Q: The target is a DUF1320 domain-containing protein from Verrucomicrobiota.
Target sequence: MWKRIKKEEMTAYVGEEMLAGVDGVLEAVIAWVRGEIRSAKRYELSTDELELPVELKHAVCNLVMECVMNRLNFVPTEGQQEAIREARKLIERVAKGKLVLSTPDKGETRHTRKVIDLVSGRSFDATNFTMKGL
Starting binder sequence: SKEEEEIEQRLMEELKPLFIKWLRELNEAPTEDFDALLDKIFGEAREFLKRKGVSERIEERVFRKVEKIVYGLLRDARAYRERKRRRQ

Folding the sequences together gives this model.
């Protein structure tokens, strides 16, 4: 099952006072993760650009947490750093095609009918993720 | 120096409540208010640093770090509004 991540779900990760920071990064992190899924060249993606497999929700929320904390110059706790490392490992396994992911329930993407030449294997770097410009 | 770096690190830690306040203000304010809001934010940062009584060198170094953070928050706020508009 593929679903959108609700902003309010991030309160389990960053606390309510930081939720405004989630708006600035959430969709960019989702787009990056969808790019990693697409780069494995074996998964069907939802046509909704904001949907992700529910299996990846926890990992993605931790990556969003890292981005928000970096923007505010906060250092993650040791427990948070461990969760972020595990999230990165999970996304790397997805990019290598090593996980079974659920298929979208409807509105299937037809992106695989022609050669899809995407830059694959990009590392996630929360420090640089959205810092181009300014 | 190492002593200056420790002071700067302490000041950045003490600024965190302001960073959270400013994040909220930037995401809630109308776009037309951003210039006035930035002036207010940077004035608050200057007042904070003046009250700490640090050297002009330390104040300026910390203020430049504050500027970088605040402009990052502003960019994120603008990018979010742009993505939301395009999706409509």
């Amino acid at each position: 099952m593929w679903k959108r991540i609700k902003k309010e779900e991030m309160t389990a990760y960053v606390g309510e006072e930081m939720l405004a920071g989630v708006d600035g990064v959430l969709e960019a992190v989702i787009a990056w993760v969808r790019g990693e899924i697409r780069s494995a060249k074996r998964y069907e993606l939802s046509t909704d650009e904001l949907e992700l497999p529910v299996e990846l929700k926890h990992a993605v929320c931790n990556l969003v947490m890292e981005c928000v904390m970096n923007r505010l110059n906060f250092v993650p706790t040791e427990g948070q750093q461990e969760a972020i490392r595990e999230a990165r490992k999970l996304i790397e396994r997805v990019a290598k095609g090593k996980l079974v992911l659920s298929t979208p329930d409807k509105g299937e993407t037809r992106h695989t009918r022609k050669v899809i030449d995407l830059v694959s294997g990009r590392s996630f770097d929360a420090t640089n993720f959205t810092m181009k410009g300014l | 120096s190492k002593e200056e770096e420790e002071i700067e690190q302490r000041l950045m830690e003490e600024l965190k409540p302001l960073f959270i306040k400013w994040l909220r203000e930037l995401n809630e304010a109308p776009t037309e208010d951003f210039d006035a809001l930035l002036d207010k934010i940077f004035g608050e940062a200057r007042e904070f640093l003046k009250r700490k009584g640090v050297s002009e060198r330390i104040e300026e170094r910390v203020f430049r770090k504050v500027e970088k953070i605040v402009y990052g928050l502003l960019r994120d706020a603008r990018a979010y509004r742009e993505r939301k508009r395009r999706r409509q």
Every structure here is modelled, and every change in binding was judged by a structure prediction model's confidence in the interface, not at the bench. Take Asn27Arg + Ile69Met first: is this mutant predicted to hold onto the target as well as the starting design does?

A: No, it is predicted to hold on far less well, so the starting design stays the incumbent. Asn27, on the binder's first helix, rests against the target's Ala20, and Ile69, on the third helix, rests against the target's Asn73. With both mutations the model can no longer place the binder with confidence, so there are no new contacts to read. A likely reason is that arginine is much larger than asparagine and carries a charge, an awkward swap beside a small, nonpolar alanine. The share due to Met69 can't be separated.

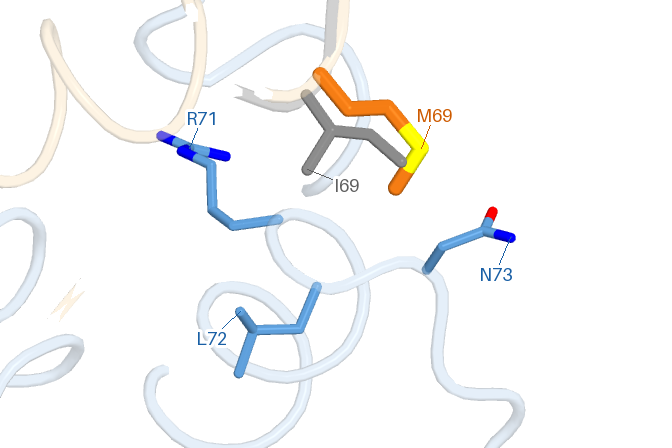
Close-up of Ile69Met laid onto the earlier design's pose, with the old side chain in gray, the new one in orange and the target's Arg71, Leu72 and Asn73 in blue. Each close-up shows one of several predicted models, with close polar atoms joined by dashes; the discussion ignores those that don't recur across predictions.

Q: Categorise Phe19Trp + Ile69Val: affinity-enhancing, affinity-reducing or affinity-neutral?

A: Affinity-reducing by prediction, and strongly so; the incumbent is unchanged. Phe19 sits on the binder's first helix and packs against the target's Leu72, while Ile69 on the third helix touches the neighbouring Asn73. The mutant has no trustworthy modelled position on the target. Tryptophan is bulkier than phenylalanine and valine is slightly smaller than isoleucine, so one plausible reading is a poorer fit around Leu72 and Asn73. Which of the two mutations matters more is not known.

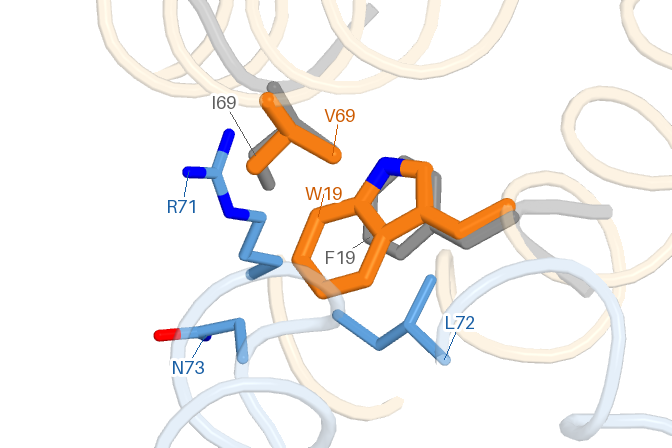
Close-up of Phe19Trp and Ile69Val, with the target's Arg71, Leu72 and Asn73.

Q: Would you say the Leu23Arg mutant is a gain or a loss for binding?

A: Seemingly a loss, and a large one in the predictions. Leu23, on the binder's first helix, lies against the target's Ala20, Gly21 and Leu72. This mutation stands alone, so the drop belongs to it: with Arg23 the model loses its confident placement of the binder. The probable cause is that a long, charged side chain replaces a nonpolar one where the target offers mainly small or nonpolar residues. The incumbent keeps Leu23.

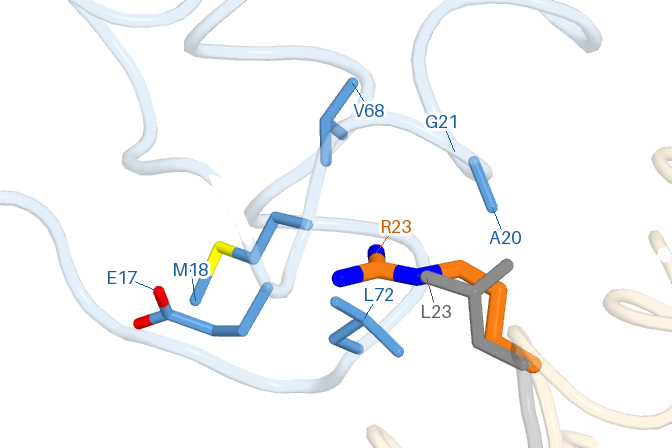
Close-up of Leu23Arg laid onto the earlier design's pose, with the target's Glu17, Met18, Ala20, Gly21, Val68 and Leu72.

Q: How does binding shift, if at all, with Ile69Val + Asp76Ser?

A: It shifts sharply downward, according to the model, and neither mutation is kept. Both residues are on the binder's third helix. Ile69 packs on the target's Asn73; Asp76 packs on the target's Gly24 and forms a salt bridge with its Arg71. Serine has no charge, so it cannot keep that salt bridge, which may well account for part of the loss. The mutant's pose is too uncertain to show what replaces these contacts, and Val69 may contribute too.

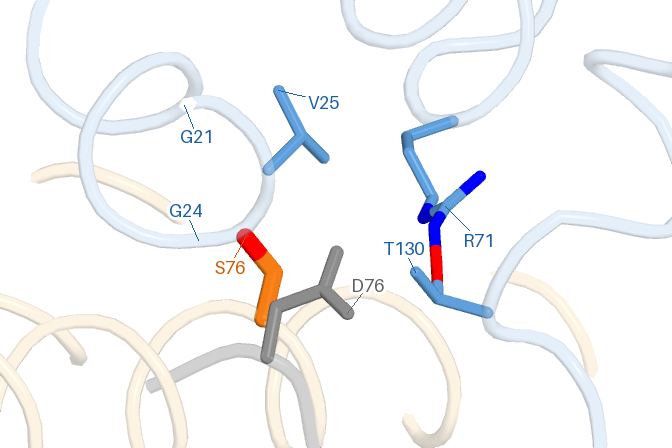
Close-up of Asp76Ser laid onto the earlier design's pose, with the target's Gly21, Gly24, Val25, Arg71 and Thr130.

Q: Does the Lys16Asp + Phe19Val mutant still hold onto the target as well as the incumbent, as far as the model can tell?

A: No, the model expects much weaker binding, and the incumbent stands. Both positions are on the binder's first helix. The side chain of Lys16 hydrogen-bonds to the backbone of the target's Asn73 and packs on Phe74, and Phe19 packs on the target's Leu72. Asp16 reverses the charge and is shorter, while Val19 offers a smaller nonpolar surface, so both contacts are probably weakened. No reliable pose emerges, and the two effects can't be told apart.

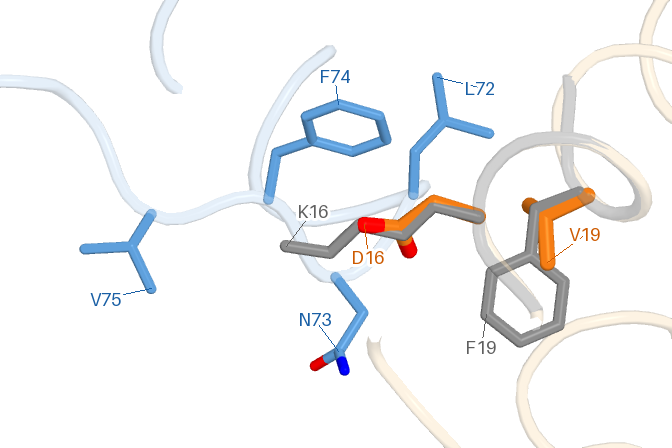
Close-up of Lys16Asp and Phe19Val laid onto the earlier design's pose, with the target's Leu72, Asn73, Phe74 and Val75.

Q: Categorise Phe19Leu + Asn27Gly: affinity-enhancing, affinity-reducing or affinity-neutral?

A: Affinity-enhancing, by prediction. Both mutations are carried forward, and this mutant becomes the incumbent. On the first helix, Leu19 makes only light contact with the target's Leu72 and Phe74, where Phe19 had packed firmly on Leu72. Gly27 grazes the target's Ala20 and Gly21, where Asn27 had packed on Ala20.

The compensation appears nearby: the binder's Ile20 now reaches the target's Met18, Glu28 reaches Ala20, and Ile69 reaches Leu72. Some contacts are lost as well, with Leu23 leaving Ala20, Asp76 leaving Gly24, and Arg83 no longer packing on Glu27. Perhaps the smaller side chains let their neighbours settle closer, but the two mutations came together and neither can claim the gain.

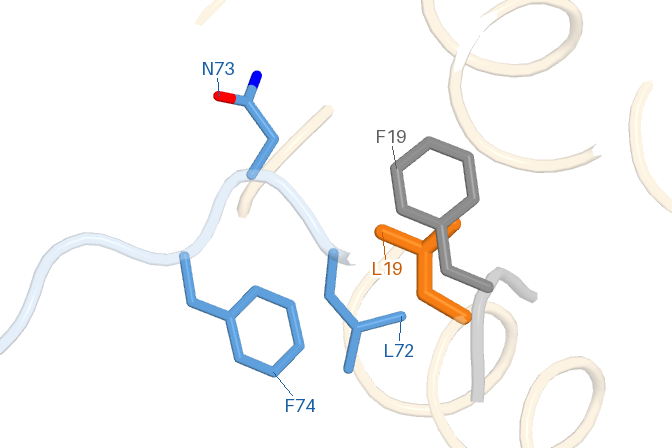
Close-up of Phe19Leu, with the target's Leu72, Asn73 and Phe74.

Q: With Leu19 and Gly27 in place, is the Leu23Gly mutant a gain or a loss for binding?

A: Seemingly a loss, again a large one by prediction. In the new incumbent, the binder's Leu23 packs on the target's Met18, Gly21 and Leu72. Glycine has no side chain to fill that space, and the model no longer finds a confident pose. Since this is a single mutation, the result points directly at Leu23. Together with Leu23Arg, it suggests that the position needs nonpolar bulk: removing the side chain is predicted to be as unworkable as charging it. Leu23 stays.

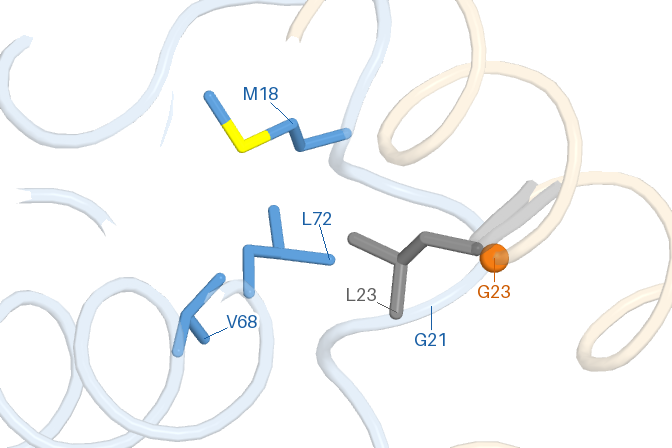
Close-up of Leu23Gly laid onto the earlier design's pose, with the target's Met18, Gly21, Val68 and Leu72.

Q: How does binding shift, if at all, with Met12Ser + Arg24Ile?

A: The predicted shift is steeply downward, and the incumbent is retained. Both residues are on the binder's first helix. Met12 has only a slight contact with the target's Asn73, and Arg24 packs on the target's Ala20. Met12Ser swaps a nonpolar side chain for a small polar one, and Arg24Ile swaps a charged one for a nonpolar one. Neither old contact looks strong enough to explain so large a fall, and the mutant's own pose is too doubtful to help. The cause stays open.

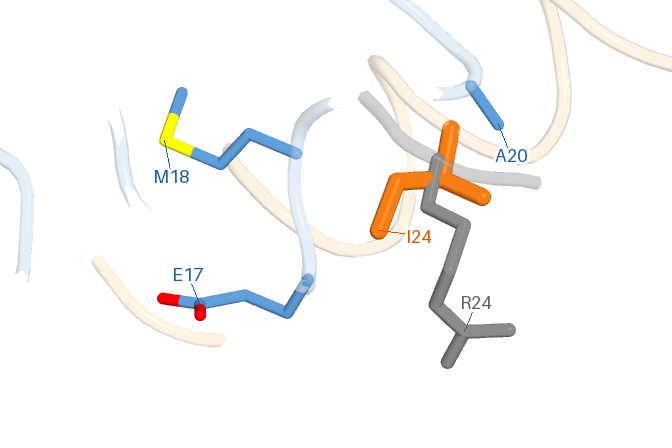
Close-up of Arg24Ile, with the target's Glu17, Met18 and Ala20.

Q: Does the Arg24Val mutant hold onto the target as well as the incumbent, in the model's view?

A: Yes, and better, by prediction. Val24 is carried forward in a new incumbent. Arg24 had packed on the target's Ala20; Val24 packs on the target's Met18 instead. A compact nonpolar side chain probably suits the nonpolar methionine. This mutation was made alone, so the gain is its own. That makes the previous mutant more interesting: isoleucine is nonpolar too, yet it failed alongside Met12Ser. Either Met12Ser did the harm or the position is sensitive to shape, and the predictions don't decide between them.

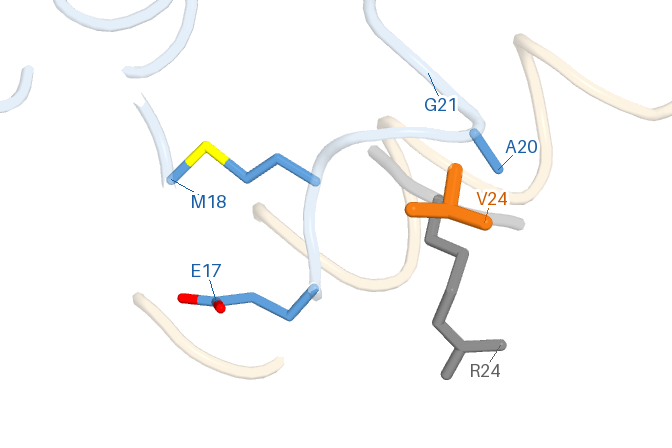
Close-up of Arg24Val, with the target's Glu17, Met18, Ala20 and Gly21.

Q: Categorise Gly27Leu: affinity-enhancing, affinity-reducing or affinity-neutral?

A: Affinity-reducing in the predictions, by a wide margin, so Gly27 remains. This glycine, on the binder's first helix, only lightly touches the target's Ala20 and Gly21. Leucine is nonpolar, so charge cannot be the objection here; its size is the likelier one, and the model no longer settles on a pose. The result also fits the earlier failure of Asn27Arg, which came paired with another mutation. A spot that makes little contact can still have little room.

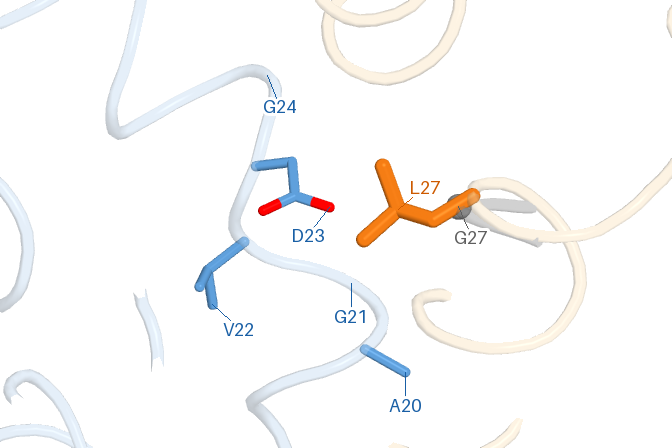
Close-up of Gly27Leu laid onto the earlier design's pose, with the target's Ala20, Gly21, Val22, Asp23 and Gly24.

Q: Is the Val24Leu + Asp76Glu mutant a gain or a loss for binding?

A: Seemingly a loss, and computed to be a large one; neither mutation is adopted. Val24 packs on the target's Met18, and Asp76, over on the third helix, packs on and forms a salt bridge with the target's Arg71. These are conservative swaps: leucine is still nonpolar and glutamate still negative. What changes is length, as each new side chain is one carbon longer, so a tight fit at one or both positions may be the issue. The model gives no dependable pose to check this against.

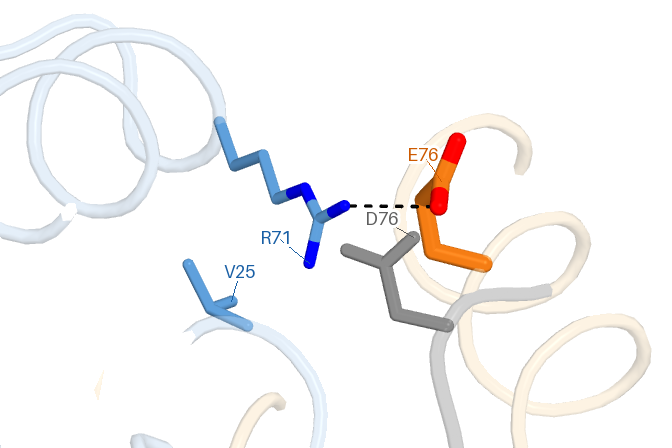
Close-up of Asp76Glu, with the target's Val25 and Arg71.

Q: How does binding shift, if at all, with Ile69Asp + Arg87Asn?

A: It is predicted to shift far downward, leaving the incumbent as it was. Both residues are on the binder's third helix. Ile69 packs on the target's Leu72 and Asn73, and Arg87 forms salt bridges with the target's Glu27 and Glu49. Asp69 puts a charge beside a nonpolar leucine, and Asn87 is neutral, so it can't form either salt bridge. Both changes look unfavourable on chemistry alone, but without a confident pose their shares can't be weighed.

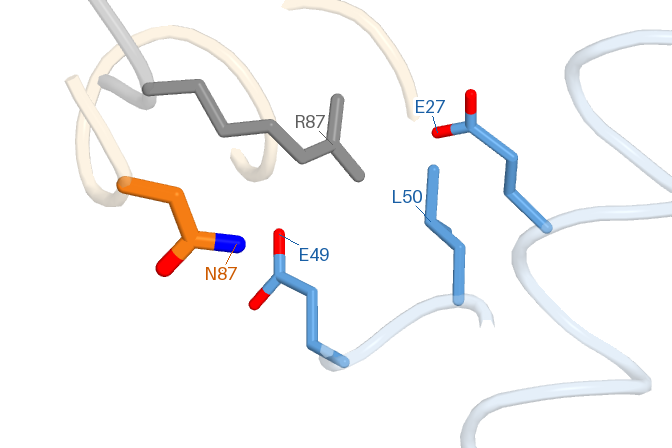
Close-up of Arg87Asn laid onto the earlier design's pose, with the target's Glu27, Glu49 and Leu50.

Q: Does the Leu73Ile + Arg83Lys mutant hold onto the target as well as the incumbent, going by the model?

A: No, it is expected to hold on much less well, and it is dropped. Here the model does return readable contacts. On the binder's third helix, residue 73 moves its packing from the target's Leu72 to Arg71. Arg83 had a side-chain hydrogen bond to the backbone of the target's Gly24 and a salt bridge with Glu27; Lys83 keeps only a faint touch on Glu27. Since lysine is also positive, charge alone evidently doesn't preserve those contacts. Leu73Ile may share the blame.

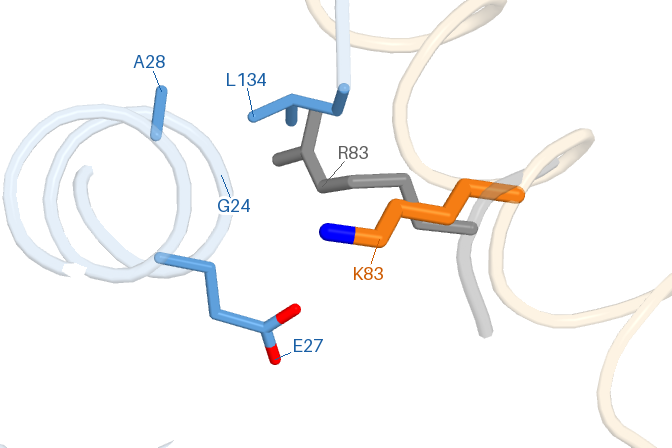
Close-up of Arg83Lys, with the target's Gly24, Glu27, Ala28 and Leu134.

Q: Categorise Lys16Arg + Val24Lys: affinity-enhancing, affinity-reducing or affinity-neutral?

A: Affinity-reducing, by prediction, though the drop is smaller than in the other losing mutants so far. The incumbent holds. Arg16 still packs on the target's Phe74, just as Lys16 does. Lys24 leaves the target's Met18 and packs on Ala20, the residue Arg24 touched in the starting design. Trading a nonpolar side chain for a charged one there is the likelier cause, though the pairing leaves this unproven. The binder's Arg75 also moves out of its close approach to the target's Arg71, a like charge, but that relief doesn't rescue the mutant.

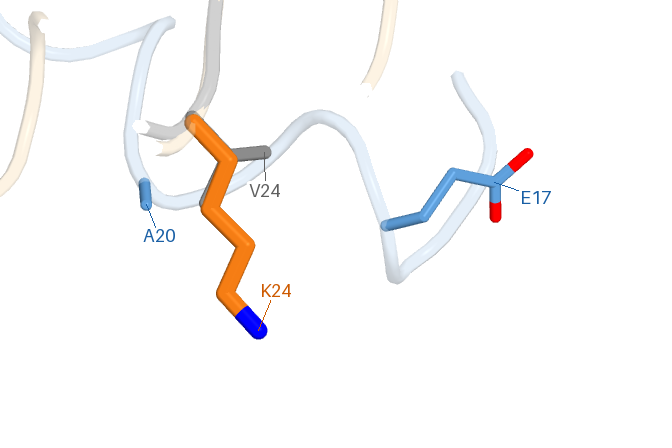
Close-up of Val24Lys, with the old binder laid onto the new pose and the target's Glu17 and Ala20.

Q: Is the Lys16Ile + Leu23Ser mutant a gain or a loss for binding?

A: Seemingly a loss, with a large predicted drop, and the incumbent goes on unchanged. Lys16 packs on the target's Phe74; Leu23 packs on its Met18, Gly21 and Leu72. Serine is small and polar, a poor stand-in for leucine in nonpolar surroundings, and the two single mutations at this position already failed. That makes Leu23Ser a strong suspect. Lys16Ile, which removes a positive charge, is not cleared, and the modelled pose is too unsure to settle it.

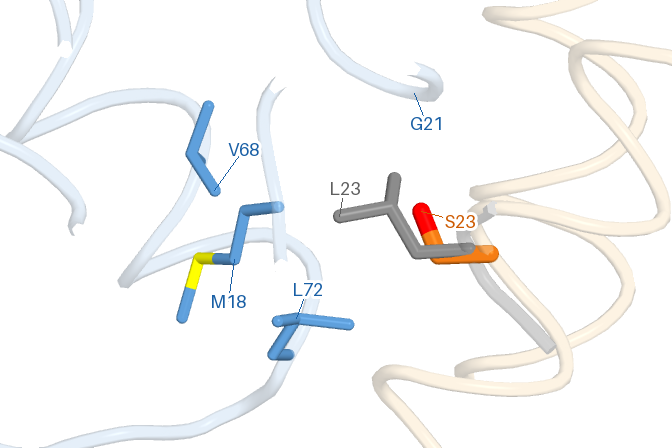
Close-up of Leu23Ser laid onto the earlier design's pose, with the target's Met18, Gly21, Val68 and Leu72.

Q: How does binding shift, if at all, with Leu23Ala + Arg87Tyr?

A: Strongly downward, the model suggests, so both original residues stay. Alanine is nonpolar like leucine but much smaller, so it would fill less of the space beside the target's Met18, Gly21 and Leu72. Tyrosine, unlike Arg87, has no positive charge to pair with the target's Glu27 and Glu49. Either change could be costly, and the binder can't be placed confidently with both. The result is at least consistent with position 23 needing size as well as a nonpolar character.

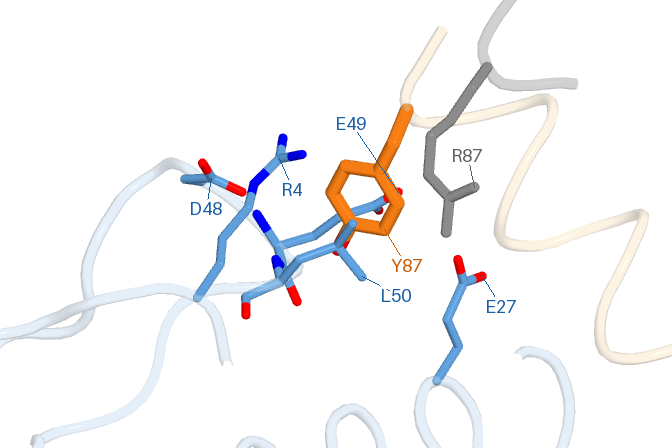
Close-up of Arg87Tyr laid onto the earlier design's pose, with the target's Arg4, Glu27, Asp48, Glu49 and Leu50.

Q: Does the Glu28Lys mutant hold onto the target as well as the incumbent, by the model's reckoning?

A: Yes, just about as well, by prediction, and with no clear advantage Glu28 stays in the incumbent. On the binder's first helix, Glu28 packs on the target's Ala20, and Lys28 does the same. The mutation reverses the charge, yet the contact and the predicted binding hardly change. Alanine is uncharged, which may be why the sign of the charge matters so little here.

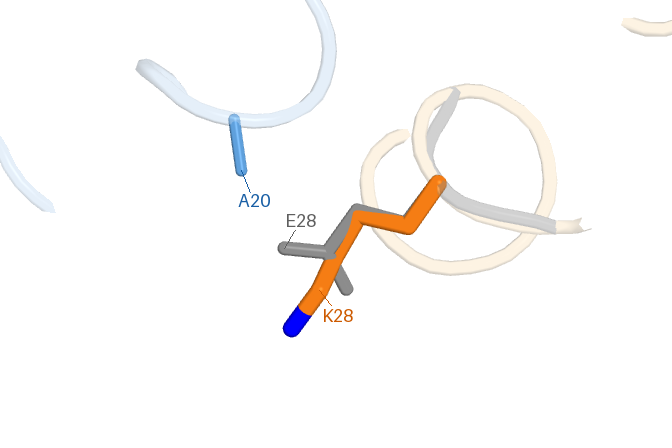
Close-up of Glu28Lys, with the old binder laid onto the new pose and the target's Ala20.

Q: Categorise Glu28Gln + Arg81Asn: affinity-enhancing, affinity-reducing or affinity-neutral?

A: Affinity-enhancing, in the model's judgement, and both mutations are carried forward. The contacts don't explain why. Gln28 packs on the target's Ala20 as Glu28 did, and residue 81, on the third helix, has no steady contact with the target either before or after. The one recorded change is a small loss, as the binder's Arg87 stops packing on the target's Glu49 while keeping its salt bridge. The credit can't be divided between the two mutations.

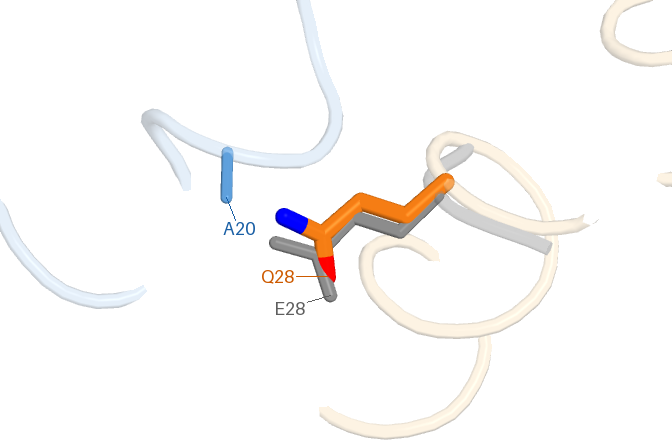
Close-up of Glu28Gln, with the old binder laid onto the new pose and the target's Ala20.

Q: Which design is the overall best, then?

A: That last mutant. It carries Phe19Leu, Val in place of Arg24, Asn27Gly, Glu28Gln and Arg81Asn, and its predicted binding is far better than the starting design's, with a confidently modelled interface.
Final binder sequence: SKEEEEIEQRLMEELKPLLIKWLVELGQAPTEDFDALLDKIFGEAREFLKRKGVSERIEERVFRKVEKIVYGLLRDARAYNERKRRRQ

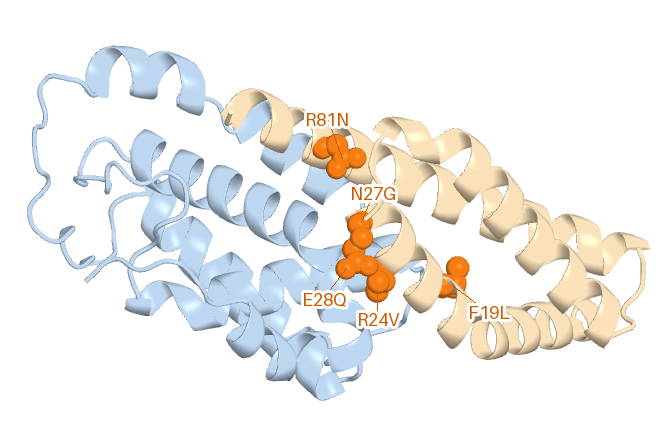
The whole final complex, with the target in pale blue, the binder in pale orange and the side chains that differ from the start shown as orange spheres.

Q: What does this target want from a binder?

A: The predictions favor a nonpolar first helix set against the target's Met18, Ala20, Gly21 and Leu72. Leu23 is the clearest case: arginine and glycine each failed there alone, and serine and alanine failed in pairs, so keep a large nonpolar side chain. At position 24, valine beside Met18 beats arginine, and lysine looks worse; isoleucine and leucine failed only in company, so they remain doubtful. Position 27 favors glycine, and bulk is best avoided. Leucine at 19 did well alongside Gly27, while tryptophan and valine sank with their partners. Position 28, against Ala20, tolerates either charge.

The third helix supplies mostly charge pairing. Asp76 faces the target's Arg71, Arg83 faces Glu27 and the backbone of Gly24, and Arg87 faces Glu27 and Glu49. Every replacement tried at these three positions came with a large predicted loss, but always alongside another mutation, so keeping them is prudent rather than proven. The same caution covers Ile69 and Leu73, the nonpolar residues near Leu72. At position 16, a positive side chain against Phe74 seems the safer choice, since aspartate and isoleucine appeared only in mutants that failed badly.

Above all, avoid charge or lost bulk at position 23 and added bulk at 27, the two warnings backed by mutations tested alone.